An exposed protein surface that mixes aromatic rings with charged groups poses a difficult chemical problem, since a binder must displace water from it while compensating any polar atoms it buries. The site studied here, on a lipoate--protein ligase from Euryarchaeota, was such a surface, formed mainly from loops. A 65-residue minibinder was mutated against it, and each mutant was compared with the best design so far, termed the reference. All structures and all changes in binding came from computation rather than measurement.

The target sequence, possibly a single domain of the enzyme, was: MIVEHKAKGGLIKFDIEIENSKIKDLKITGDFFIYPEDSVLDLENKLKAKTEKESIKAIEEFLSDVKAPGINLEDFRKIFKKAFEEKNVIQSD

The starting binder was: GEEEEEEEPPEDPEEFYRRMAAFAALILGEEAEGLTPEQRVEIAAERYPRFRRKYERWKRRRARQ

In silico complex, binder last:
């Protein structure tokens, strides 16, 4: 499932699989800038098996440890909300 | 409809370059002092593989005009 969100610092794209209201797999791409560069891979792995609420808490900690101009917690709240809402719509079909 | 969205240009290459240069200055910190924006981008591209990928993509877009 692909969801996107345009932040001030660039486009954020999730290629995400959700199972039982938890993240099964996640790839984060887009045209934003982040330092350290490998931190995104660590985040992807850390978010596995987390619910939406748990993921937001992890993102809060993550953002305190990295430099990502124009990307804030609210951007992640919005893209996670899209992902979990889209999963619910697909499941109810 | 869908053809119009495909014809929309990517992000303005000049604006994207300015974002690249600003980010390069940020991550180089004090090392960026006294350097041109181009020098900062080149150094960042040498050190940071994901940044380099974005820079190479930008160069290809500029070459196409």

In the starting model, helices 1 and 3 of the binder and the loop residue Tyr48 faced the target segment from Asp31 to Glu37, which includes Phe33, Ile34 and Tyr35. Helix 1 also reached target Lys67 and Pro69.

The first mutant, Y48P, was predicted to bind the target less strongly than the reference. Binder Tyr48, just before helix 3, had rested against target Tyr35 and Glu37, whereas the mutant could not be placed on the target reliably. Proline is short and restricts the backbone, so it may have removed contact surface or distorted the loop.

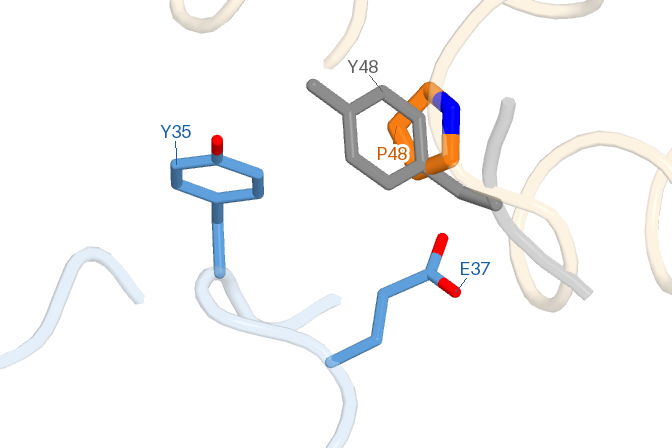
The Y48P mutation beside target Tyr35 and Glu37, with the old side chain in gray, the new one in orange and target residues in blue. The close-ups each come from a single predicted structure, whose polar contacts are dashed; a bond that most other predictions lack is treated as absent in the text.

The computed effect of I27V was approximately neutral for binding. Valine, one carbon smaller than isoleucine, preserved the contact between helix 1 and target Tyr35, suggesting that either branched hydrocarbon could serve. Binder Lys54 also gained a hydrogen bond to the backbone of target Phe32, without evident benefit. The reference was left unchanged.

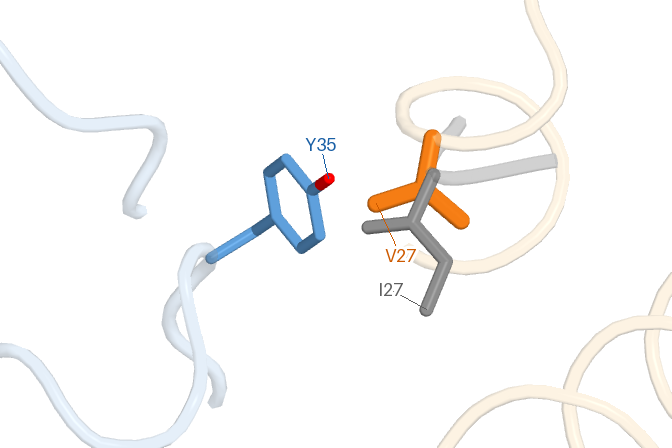
The I27V mutation beside target Tyr35.

When F23I, L26F and F51L were engineered into the binder together, it became a looser predicted partner. In helix 1, Phe23 had lain against target Phe33, Ile34, Tyr35 and Pro69, and Leu26 against target Lys67 and Pro69. In helix 3, Phe51 had met target Phe33. The mutant had no dependable binding geometry. Loss of the aromatic rings was a plausible cause, but could not be separated from the added bulk at position 26.

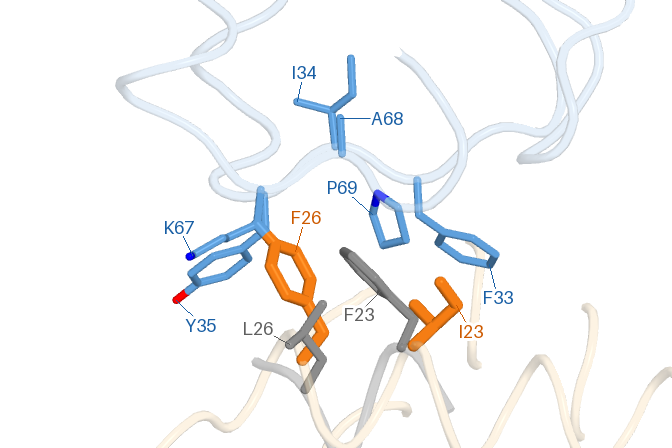
The F23I and L26F mutations with target Phe33, Ile34, Tyr35, Lys67, Ala68 and Pro69.

With M20W, the complex was expected to form less readily. The flexible Met20 of helix 1 had fitted against target Phe33, and its replacement left the position of the binder uncertain. A large, rigid indole probably needed more room than this part of the interface offered.

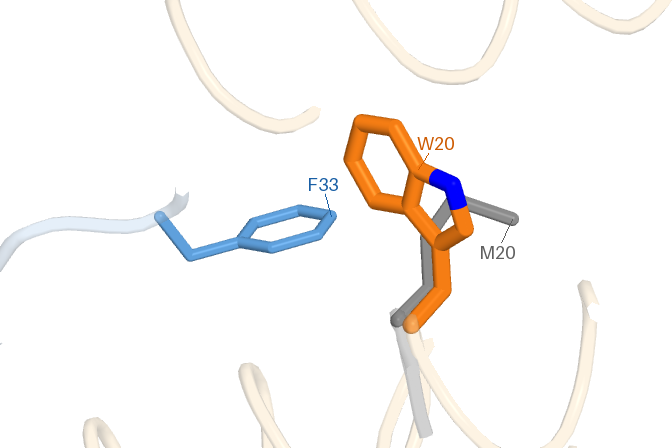
The M20W mutant superimposed on the reference pose, with target Phe33.

Following L26K and R50V, the binder was predicted to bind more weakly. Binder Leu26 had adjoined target Lys67 and Pro69, while Arg50 in helix 3 had lain against target Glu37 and hydrogen-bonded to it through the backbone. No reliable complex emerged. Both mutations may have been electrostatically costly, one placing a positive charge near a lysine and the other removing one near a glutamate.

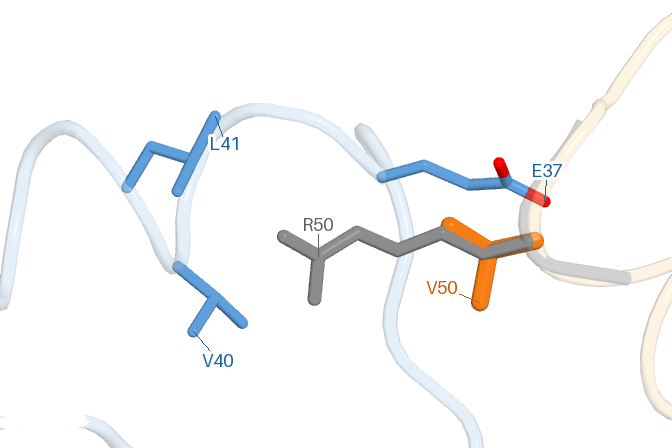
The R50V mutation, with the mutant superimposed on the reference pose, beside target Glu37, Val40 and Leu41.

Carrying K54L, the binder was modelled as attaching more firmly. Leucine at this helix 3 position met target Asp31 and Phe33, as lysine had, so the contact partners alone did not explain the gain. A branched hydrocarbon may have covered the phenyl ring without the cost of partly desolvating a charge. This mutant became the reference.

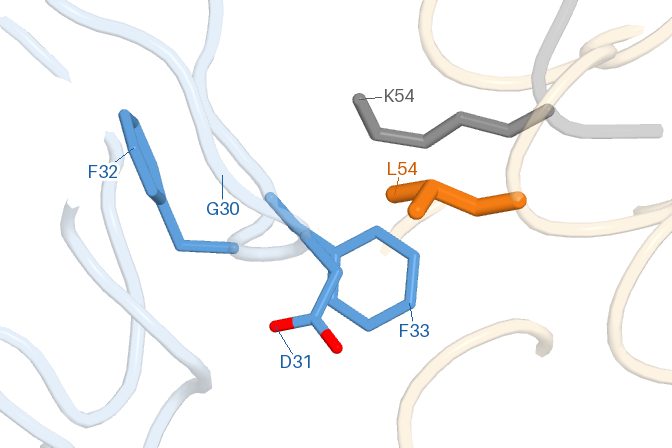
The K54L mutation with target Gly30, Asp31, Phe32 and Phe33.

The mutant combining F16M, P49L and F51Q was predicted to bind far less strongly than the new reference. Binder Phe16 and Phe51 had approached target Phe33 from helices 1 and 3, while Pro49, at the start of helix 3, had only grazed target Glu37. The mutant could not be positioned with confidence. Withdrawing aromatic surface from around target Phe33 was a likely cause, although replacing the proline could also have altered the helix.

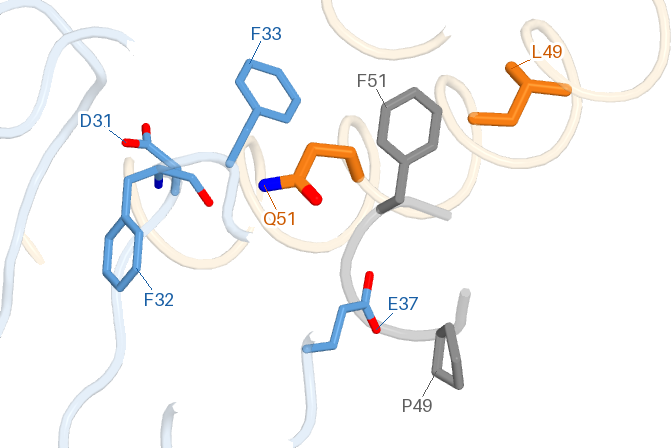
The F51Q and P49L mutations, with the mutant superimposed on the reference pose, beside target Asp31, Phe32, Phe33 and Glu37.

The computed effect of P49I with F51I was strongly unfavorable. The contact of binder Phe51 with target Phe33 and its backbone hydrogen bond to target Glu37 gave way to an ill-defined complex. Keeping position 51 hydrophobic was thus insufficient in this combination. Every mutant lacking its ring had fared poorly, but each carried other mutations, so a need for an aromatic residue remained an inference.

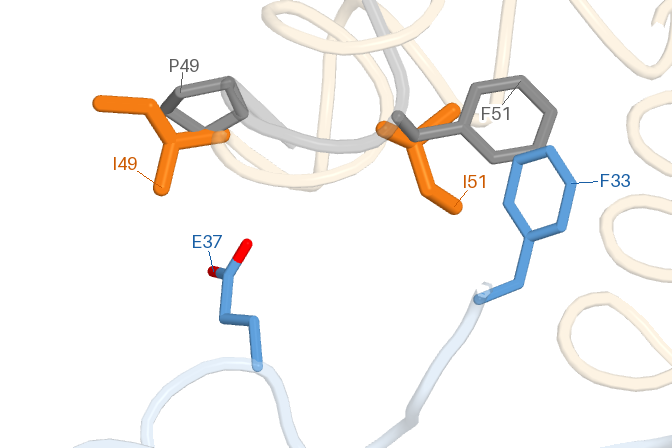
The F51I and P49I mutations with target Phe33 and Glu37.

Introducing F23Y and L54I made the binder a much looser predicted partner. Binder Phe23 had occupied the largely nonpolar patch around target Ile34 and Pro69, and Leu54 had covered target Asp31 and Phe33. No trustworthy arrangement was found for the mutant. The added hydroxyl may have been buried without a partner, or the β-branched isoleucine may have suited helix 3 less well than leucine.

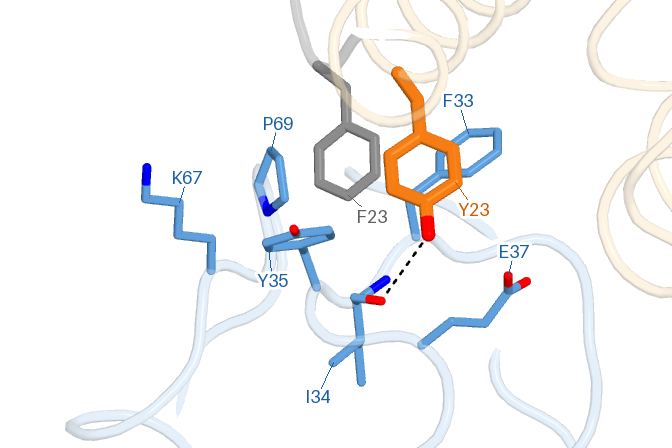
The F23Y mutation with target Phe33, Ile34, Tyr35, Glu37, Lys67 and Pro69.

When the binder underwent I27N, its complex was expected to form far less readily. Binder Ile27 had leaned on target Tyr35, and with asparagine the binding mode was unresolved. Because the similarly sized valine had been tolerated earlier, polarity was a likelier cause than size: an amide is costly to remove from water and a poor substitute for hydrocarbon against a ring.

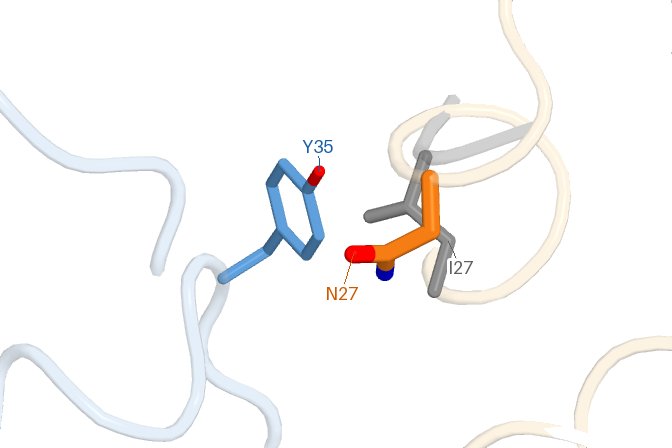
The I27N mutant superimposed on the reference pose, with target Tyr35.

Following F23Q, Y48I and R50Q, predicted binding was much weaker. In the current reference, binder Arg50 formed hydrogen bonds to the backbone of target Gly30 and Phe32 as well as engaging Glu37, while binder Phe23 and Tyr48 both bordered target Tyr35. The mutant had no well-supported orientation. Glutamine probably reproduced neither the nonpolar face of phenylalanine nor the reach of arginine, but the loss could not be apportioned among the three mutations.

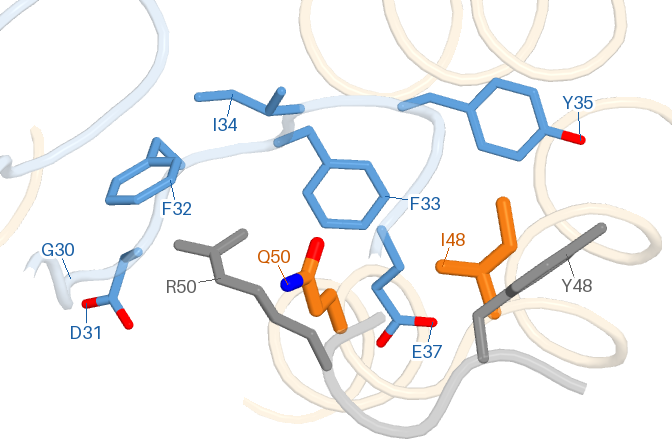
The R50Q and Y48I mutations with target Gly30 to Tyr35 and Glu37.

Carrying Y48M, the binder was predicted to attach far more firmly. Methionine lay against target Tyr35 and Glu37, just as tyrosine had, but the binder shifted on the target. Its flexible, unbranched chain may have allowed a closer fit than the rigid ring while retaining a reach that proline and isoleucine lacked. The mutation was carried forward alongside K54L.

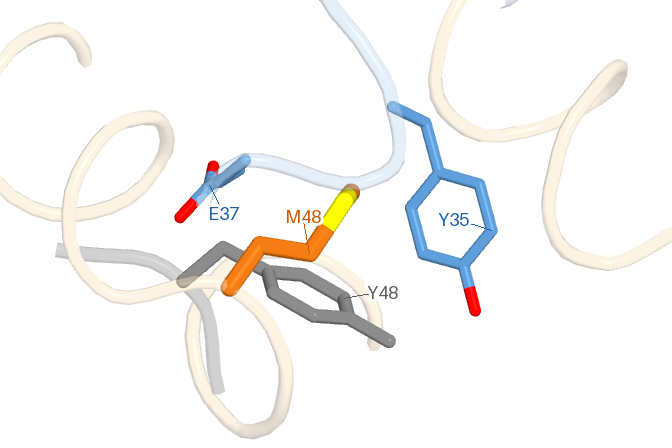
The Y48M mutation with target Tyr35 and Glu37.

The F16Q mutant was computed to bind less strongly than this reference. Binder Phe16, which now touched both Asp31 and Phe33 of the target, was replaced by a glutamine that made no persistent contact. Binder Arg19, a helical turn away, also lost its contact with target Phe33. The ring at position 16 therefore appeared to supply useful surface that a flexible amide could not.

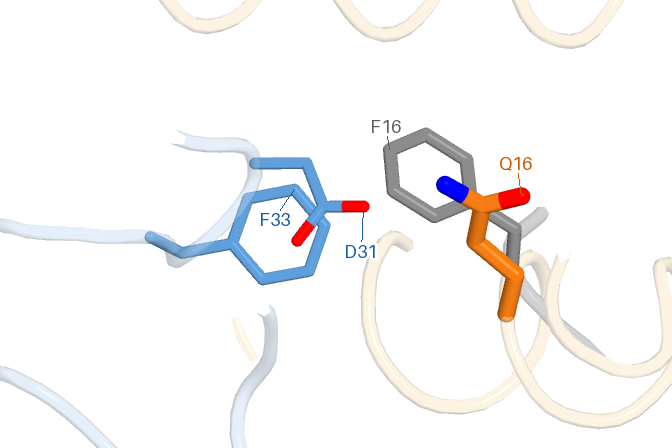
The F16Q mutation with target Asp31 and Phe33.

The predicted effect of M20F was highly unfavorable for binding. Phenylalanine still reached target Phe33, as methionine had, but the binder moved from its previous position. Together with the tryptophan result, this suggested that position 20 required a slender, adaptable side chain, and that pairing one ring with another was no advantage where the shape did not fit.

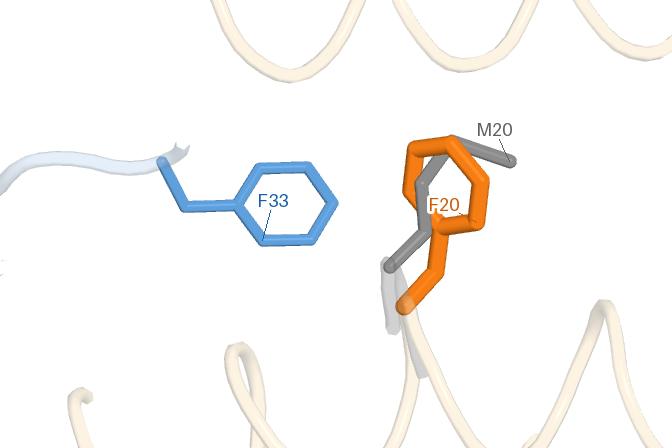
The M20F mutation with target Phe33.

With D12E, P13L and R18Q engineered into it, the binder became a tighter predicted partner. None of the original residues, all in helix 1, had made lasting contact with the target. Afterwards Glu12 merely brushed target Lys6, Leu13 and Gln18 remained unengaged, and the binder shifted. These contacts did not explain the gain, which may have arisen indirectly through the conformation or charge of the helix. All three mutations entered the reference.

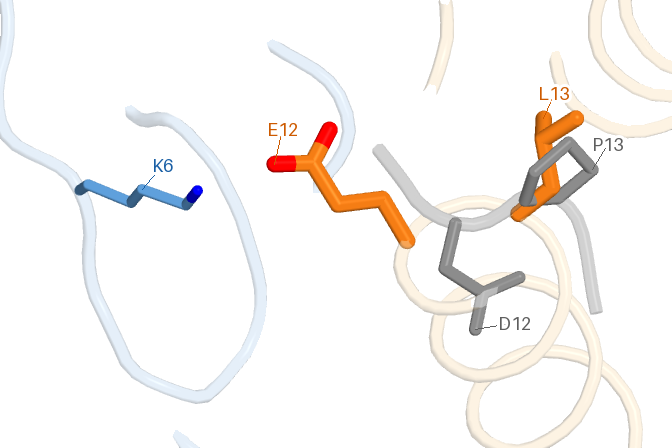
The D12E and P13L mutations with target Lys6.

After F16Y and F51Y, the complex was expected to form more readily. Binder Tyr16 kept the ring contacts with target Asp31 and Phe33 and added a hydrogen bond to the Asp31 backbone. Binder Tyr51, like the phenylalanine before it, met target Phe33 and hydrogen-bonded through its backbone to target Glu37. Binder Arg19 lost its contact with target Phe33, which was evidently dispensable here. The new hydrogen bond was a plausible source of the gain, although neither mutation was tested alone. Both were retained.

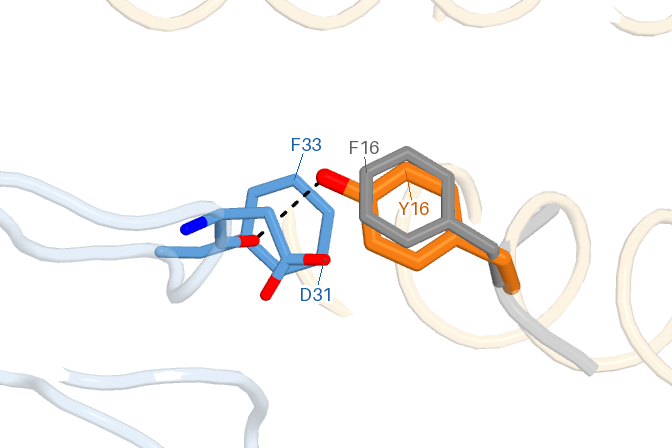
The F16Y mutation with target Asp31 and Phe33.

The best design overall thus carried D12E, P13L, F16Y, R18Q, Y48M, F51Y and K54L. It was predicted to bind far better than the starting binder, and its interface was modelled with confidence.

Its sequence was: GEEEEEEEPPEELEEYYQRMAAFAALILGEEAEGLTPEQRVEIAAERMPRYRRLYERWKRRRARQ

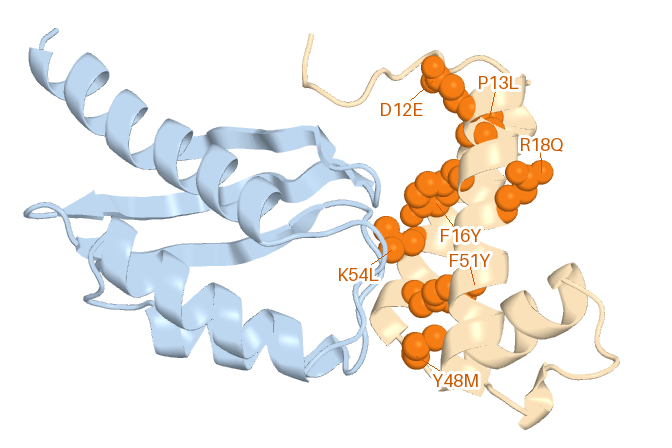
The final complex, with the target in pale blue, the binder in pale orange and side chains that differ from the start as orange spheres.

Taken together, the predictions favored a binder that surrounded target Phe33 with aromatic residues at positions 16, 23 and 51, methionine at 20 and leucine at 54. Tyrosine suited positions 16 and 51, whereas phenylalanine remained the best-supported choice at 23. Target Tyr35 was best served by a small branched hydrocarbon at binder position 27 and by methionine at 48, the mutation with the largest predicted benefit. Binder Leu26 against target Lys67 completed the packing, and hydrogen bonds from binder Tyr16, Arg50 and Tyr51 engaged the target backbone from Gly30 to Phe32 as well as Glu37.

The predictions disfavored aromatic bulk at position 20, polar amides at 16 and 27, and proline at 48. Less directly, since the evidence came from combined mutations, they argued against replacing binder Phe23, Leu26, Pro49 or Arg50, or removing the ring at 51. What they favored was nonpolar surface of the appropriate shape over the target's rings, with polar groups placed where they could find a hydrogen-bonding partner.